Target, a bacterial cytidyltransferase-like domain-containing protein: MRTVFTNGCFEILHAGHIALLREAARRGHRLVVGLNSDESVLLLKGVGHPLQPVEARKFALESIRYVDEVVVFDEMRVTRLLLELRPNVWVKGGDYTPETLNKSEVAAAKQVGAEIVIVPKVFNVHTSDIMHKLMLTV

Starting nanobody: QVQLVQSGGGLVQAGGSLRLSCAASVRTFSDYEMGWYRQAPGKQRELVADIPNPREIYYADSGKGRFTISRDNAKNTVYLQMNRLKPEDTAVYYCHAQHFQEPGDQAWGQGTQVTVSS

Modelled complex:
């Protein structure tokens, strides 16, 4: 059984997130999604985040047909989670490059023998862009 | 645009201790994840310890229980206290900084040789 892991805040699910999850699911038999807790999102993104509480974000992710399990974590990084889950594949979104990936997370992935895959963006959609467009429609 | 200057290191007998320091030239040090890495001859650079904030610390197995990472945000400095050193800890040690929101804003320190004699 090949386990795929991907992680993120998933504050407002949009087509870019769904495309990422679909591509991640294609890389194995079981997709586990690491979801930042409310405290973790606040530490990463600052005041005003998260846009939705973790319970809502988890419910939305669990409703996506590509997602097999959602694991909430409180850390800013998934280093511990990568070491504990030992996935076969770790999938990151297309805004990352090999050089900008977090070094602690990369080290954990390599230690457990996980293949690191950076998925190109299929749709150019970001939560920040959506929020900006909503503000313009006032 | 972060710049790092390392200090500490040197030659020590097995069982001894060393403290490494890494000072960052930035305005908002708390926005940076800090870590220590090492590279022994003929090996790839490996994680030693990672400290995104004072309450979230990860240690690699090689130094777990012997090494302590800490950060002083007022002094823009990260430390690695290495106790009960072994010959296999011999390596060049590097600090690394990366901005939480701007991942391309990252840097490595210049490296500090640690040599542990048996």
């Amino acid at each position: 059984m090949r386990t795929v892991f991907t992680n993120g805040c998933f504050e407002i699910l949009h087509a870019g997130h769904i495309a990422l999850l679909r591509e991640a699911a294609r890389r194995g038999h079981r997709l586990v999604v690491g979801l930042n807790s409310d405290e973790s999102v606040l530490l990463l993104k600052g005041v005003g985040h998260p846009l939705q509480p973790v319970e809502a974000r988890k419910f939305a992710l669990e409703s996506i047909r590509y997602v097999d399990e959602v694991v909430v974590f409180d850390e800013m990084r998934v280093t511990r989670l990568l070491l504990e889950l030992r996935p076969n594949v770790w999938v990151k979104g297309g805004d990352y490059t090999p050089e900008t990936l977090n070094k602690s997370e990369v080290a954990a992935a390599k230690q457990v023998g996980a293949e690191i895959v950076i998925v190109p963006k299929v749709f150019n959609v970001h939560t920040s862009d959506i929020m900006h467009k909503l503000m313009l429609t006032v | 645009q972060v710049q790092l200057v390392q200090s500490g290191g040197g030659l020590v007998q097995a069982g001894g201790s060393l403290r490494l320091s890494c000072a960052a030239s930035v305005r908002t040090f708390s926005d940076y994840e800090m870590g220590w890495y090492r590279q022994a001859p003929g090996k790839q650079r490996e994680l030693v310890a990672d400290i995104p904030n004072p309450r979230e610390i990860y240690y690699a197995d090689s130094g777990k229980g012997r090494f302590t990472i800490s950060r002083d945000n007022a002094k823009n400095t990260v430390y690695l206290q290495m106790n009960r050193l072994k010959p296999e800890d011999t390596a060049v040690y590097y600090c690394h900084a990366q901005h939480f929101q701007e991942p391309g804003d990252q840097a490595w320190g210049q490296g500090t040789q640690v040599t542990v004699s048996s």

The site comprised the target's loop residues Glu75, Met76, Arg77, Tyr96, Leu101 and Asn102, with nearby helical residues including Glu39, Leu44, Thr79, Thr100, Lys103 and Ser104. The nanobody met it with all three CDRs and part of its framework. Numbering is sequential along each chain and follows no antibody scheme.

All structures and binding outcomes here were computed, not measured. Each variant was built on the reference, the best design up to that point, and compared with it. Mutations always refer to the nanobody.

## Variant 1: P52R/E56Y

In CDR2, Pro52 lay against the target's Met76, while Glu56 contacted Glu75 and Met76 and hydrogen-bonded to the backbone of Met76 and Arg77. Predicted affinity was much lower with both replaced, and the nanobody could not be placed reliably. Crowding at Met76 or loss of the backbone bonds may have been responsible.

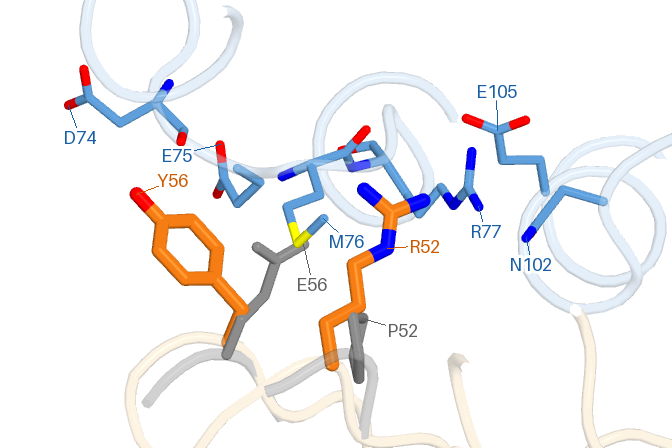
P52R/E56Y, overlaid on the reference pose near target Glu75, Met76 and Arg77, with old side chains gray, new ones orange and target residues blue. Only one of the repeated predictions is pictured each time, with dashes for its possible hydrogen bonds; the description keeps to bonds found in a majority of the models.

## Variant 2: P103T/G104P

These mutations shifted a proline along CDR3, where Pro103 rested on the target's Thr100 and Gly104 only grazed it. The pair was predicted to be strongly deleterious. No dependable binding mode emerged, perhaps because moving the rigid ring reshaped the loop.

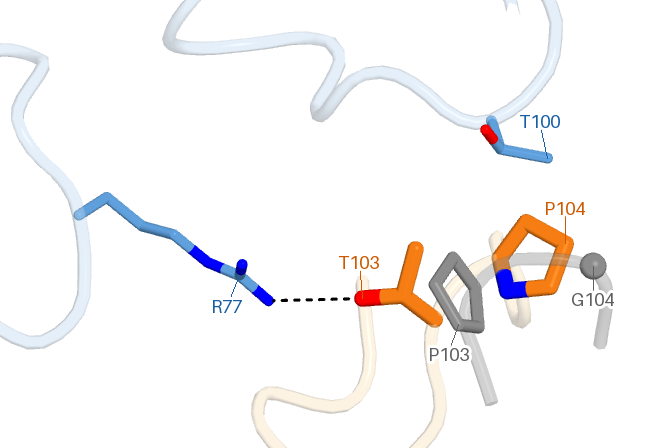
P103T/G104P near target Arg77 and Thr100.

## Variant 3: D50S/Y58G

Asp50 of CDR2 touched and hydrogen-bonded to the target's Ser104, and Tyr58 covered the target's Thr79 and Leu83. Shrinking both was expected to hurt badly, and left the complex uncertain. Removing the aromatic ring was a plausible cause, though neither mutation was tested alone.

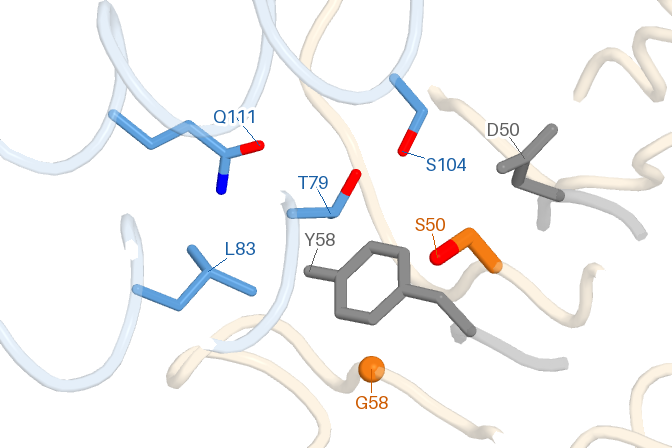
D50S/Y58G with target Thr79, Leu83 and Ser104.

## Variant 4: Q98K/G104D

Two charges entered CDR3, replacing Gln98, which hydrogen-bonded to the backbone of the target's Thr100, and Gly104, which brushed the same residue. This variant was predicted to bind far worse. Its orientation was unresolved, so a lost backbone bond could not be distinguished from a poorly placed charge.

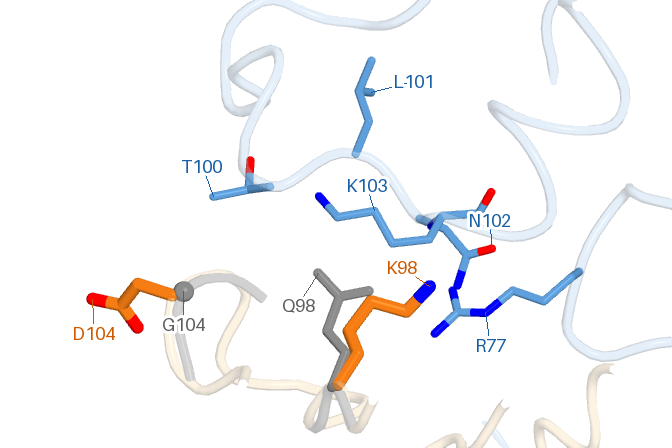
Q98K/G104D, overlaid on the reference pose near target Thr100, Asn102 and Lys103.

## Variant 5: P54E/G104S

Pro54 in CDR2 had no consistent partner, and Gly104 in CDR3 was at the fringe of the target's Thr100. Together, the mutations were predicted to be beneficial, and this became the reference. Neither new residue added a contact, and the binder's Glu56 lost its bond to the Arg77 backbone, so the contacts did not explain the gain.

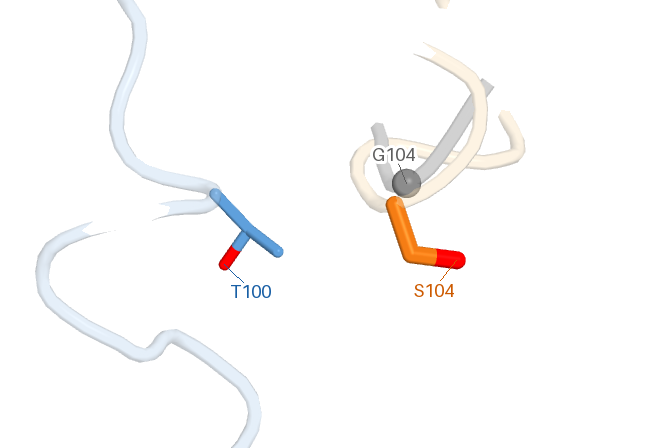
G104S beside target Thr100.

## Variant 6: R55Y

Arg55 in CDR2 made only glancing contact with the target's Glu39 and Leu43. With tyrosine there, predicted affinity was much lower. Tyr55 found no lasting partner, and framework Leu47 came away from the target's Ser104. Losing a positive charge near Glu39 may have contributed.

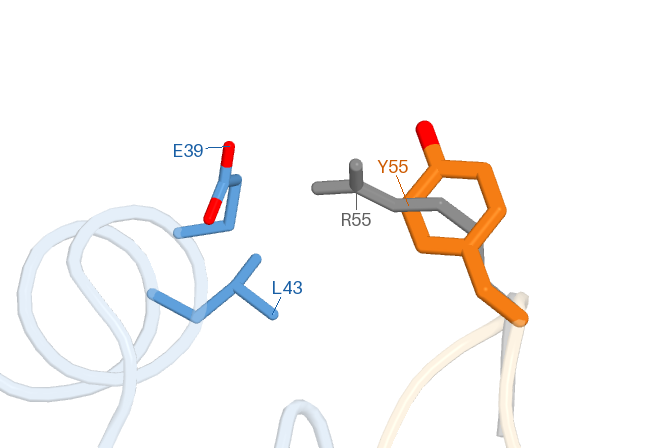
R55Y near target Glu39 and Leu43.

## Variant 7: E33A

Glu33 in CDR1 lay against the target's Arg77, formed a salt bridge with it and hydrogen-bonded to Asn102. Truncation was predicted to be harmful. Ala33 scarcely reached Arg77, and although the binder's Gln98 picked up a bond to Asn102, this apparently could not replace the charge pair.

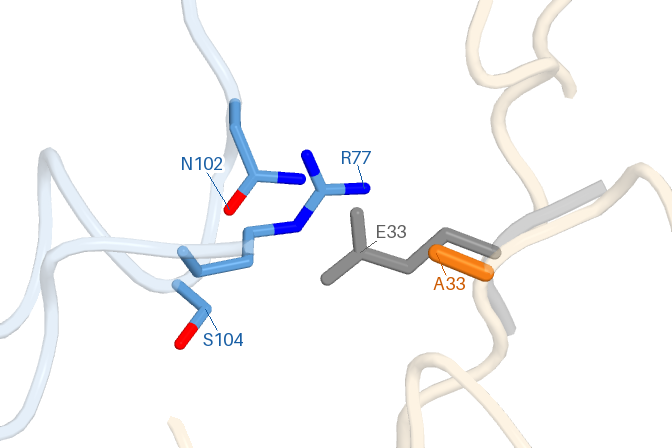
E33A with target Arg77 and Asn102.

## Variant 8: D50T/R55Y

Here the mutation of Arg55, on the edge of the target's Glu39 and Leu43, was combined with one at Asp50, the hydrogen-bond partner of the target's Ser104. The combination was predicted to bind better and became the reference.

Thr50 stayed against Ser104 without the hydrogen bond, and Tyr55 remained unengaged. The binder's Glu56 regained the Arg77 backbone and Phe100 settled against Leu44 and Arg77, while Glu33, Tyr37 and Gln106 each gave up an interaction. Since R55Y alone was expected to hurt, the credit went to D50T. A neutral side chain probably cost less to shield from water than a carboxylate.

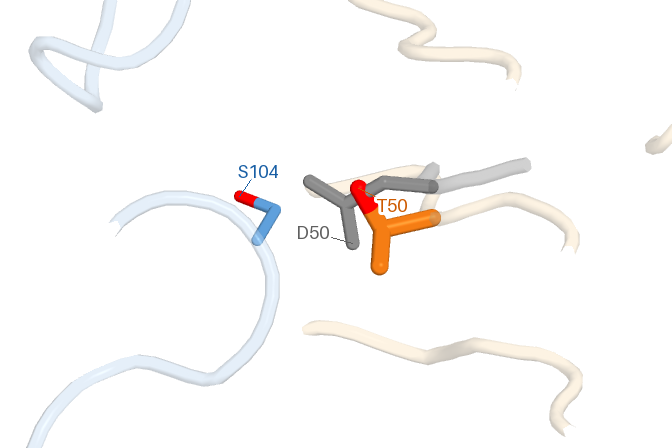
D50T beside target Ser104.

## Variant 9: P103A

In the new reference, Pro103 of CDR3 rested on the target's Tyr96 and Thr100. Alanine was predicted to bind worse. It kept only Thr100, and the binder's Phe100 lost Leu44. Polar contacts gained elsewhere did not compensate, suggesting that the proline helped position the loop.

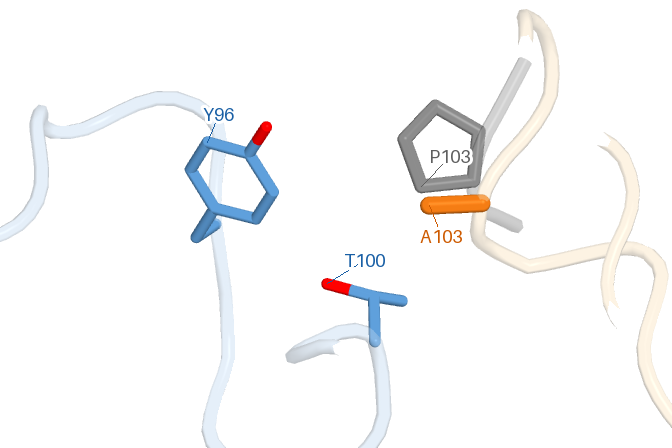
P103A with target Tyr96 and Thr100.

## Variant 10: F100Y

This mutation added a hydroxyl to Phe100, the CDR3 ring nestled among the target's Leu44, Met76 and Arg77. Predicted affinity was lower. Of those partners, Tyr100 retained only Met76, probably because the polar tip fitted poorly among their nonpolar atoms.

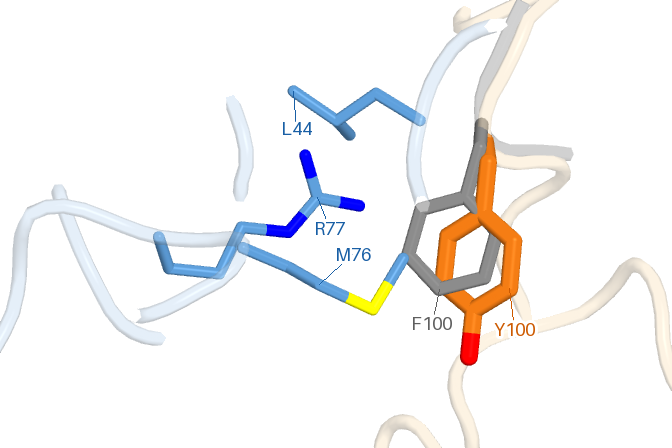
F100Y with target Leu44, Met76 and Arg77.

## Variant 11: Y55R

Tyr55 in CDR2, which had no regular contact with the target, was returned to arginine. The reversal was predicted to be helpful and was carried forward as the reference. Arg55 now formed a salt bridge with the target's Glu39, the likely source of the gain. Only D50T separated this design from variant 5, further supporting threonine.

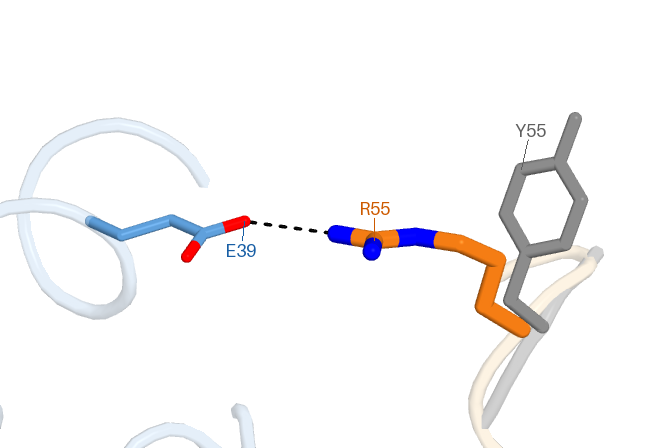
Y55R beside target Glu39.

## Variant 12: H99R/F100R

Arginines replaced two CDR3 residues: His99, which did not engage the target, and Phe100, which contacted Leu44, Met76 and Arg77. Predicted affinity was far lower. Arg99 found no partner and Arg100 kept just Met76, while the binder's Glu56 lost the Arg77 backbone and Pro103 lost Tyr96. Repulsion from the target's Arg77 may have compounded the loss of the ring.

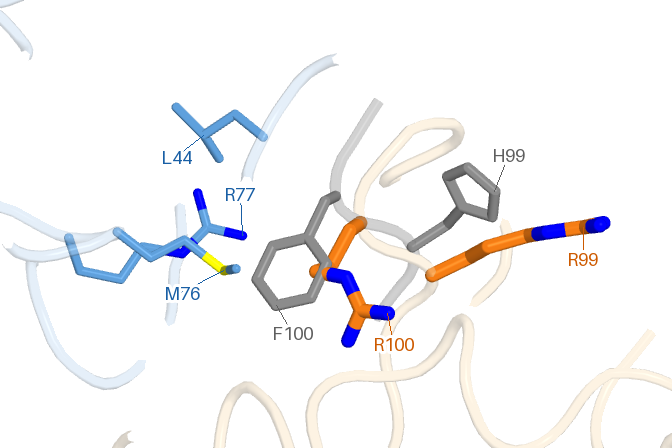
H99R/F100R near target Leu44, Met76 and Arg77.

## Variant 13: P52L/F100L

Pro52 of CDR2 and Phe100 of CDR3 shared the target's Met76, with Phe100 also reaching Leu44 and Arg77. Leucine at both positions was predicted to be highly deleterious. Each leucine touched only Met76, and the binder's Asn53 and Pro103 lost Met76 and Tyr96, respectively. Hydrophobicity seemed insufficient without the right shape, though the blame could not be divided.

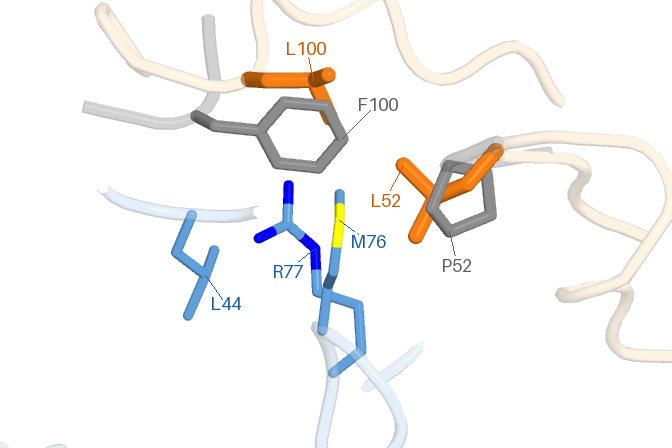
P52L/F100L with target Leu44, Met76 and Arg77.

## Variant 14: P103L

A larger side chain replaced Pro103, the CDR3 residue lying on the target's Tyr96 and Thr100. The variant was predicted to bind much worse. Leu103 preserved both contacts, so these offered no explanation. Together with P103A, the result suggested a role for proline's constraint on the backbone.

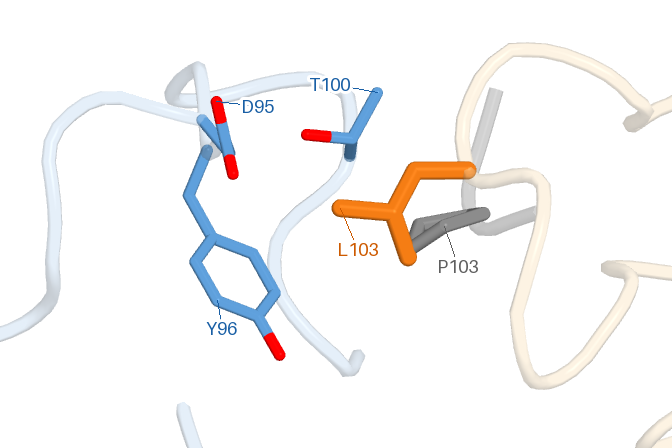
P103L with target Tyr96 and Thr100.

## Variant 15: E33M/Y58F

These mutations removed the carboxylate of Glu33 in CDR1, partner to the target's Arg77 and Asn102, and the hydroxyl of Tyr58 in CDR2, which lay on Thr79. They were expected to hurt severely, and no trustworthy complex was obtained. Loss of the salt bridge was a likely contributor, given E33A, but the effect of Y58F remained unknown.

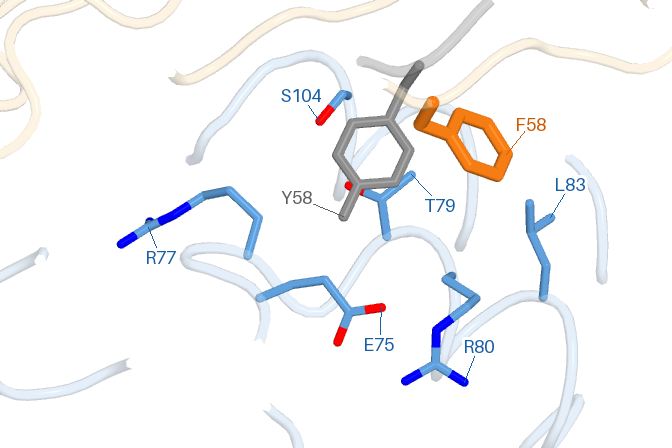
Y58F near target Thr79, Arg80 and Leu83.

## Variant 16: E33Y

An aromatic ring took the place of Glu33, which paired with the target's Arg77 and hydrogen-bonded to Asn102. This mutation was predicted to be very harmful, and the binding mode became uncertain. Like alanine and methionine, tyrosine lacked the negative charge, and its bulk may also have crowded the site.

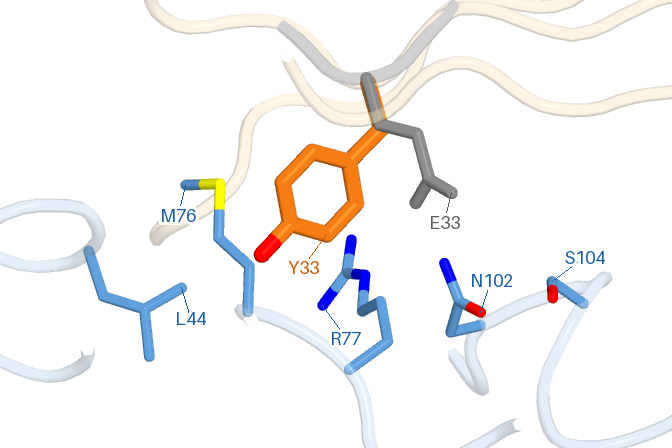
E33Y, overlaid on the reference pose near target Arg77 and Asn102.

## The best design

Variant 11 was the best overall, carrying D50T/P54E/G104S relative to the start. It was predicted to bind far better than the starting nanobody, with a confidently modelled interface.

Final nanobody: QVQLVQSGGGLVQAGGSLRLSCAASVRTFSDYEMGWYRQAPGKQRELVATIPNEREIYYADSGKGRFTISRDNAKNTVYLQMNRLKPEDTAVYYCHAQHFQEPSDQAWGQGTQVTVSS

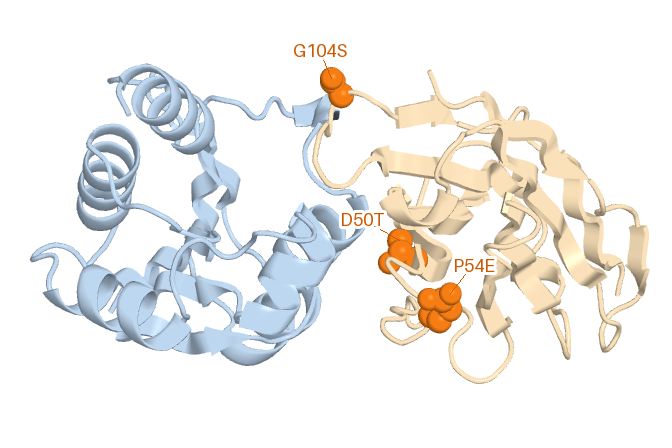
The final complex, with the target pale blue, the nanobody pale orange and side chains that differ from the start as orange spheres.

## What the predictions favored

The predictions favored complementary charges at two places: the binder's Glu33 against the target's Arg77 and Asn102, and Arg55 opposite Glu39. They preferred the plain aromatic ring of Phe100 among Leu44, Met76 and Arg77, the rigid Pro103 over Tyr96 and Thr100, and neutral threonine over aspartate at position 50, facing the target's Ser104.

The binder's Pro52 at Met76, Tyr58 at Thr79, and the bonds from Glu56 and Gln98 to the target backbone also looked worth keeping, although these residues were only changed in pairs. Glu54 and the binder's Ser104 were favored together, for reasons that remained unclear. Framework Tyr37 and Leu47 and CDR3 His96 and Gln106 completed the interface but were never varied.

The changes to avoid, by these predictions, were removing the charge at binder position 33 or 55, putting a polar group on or in place of the Phe100 ring, and replacing Pro103 with either a smaller or a larger side chain.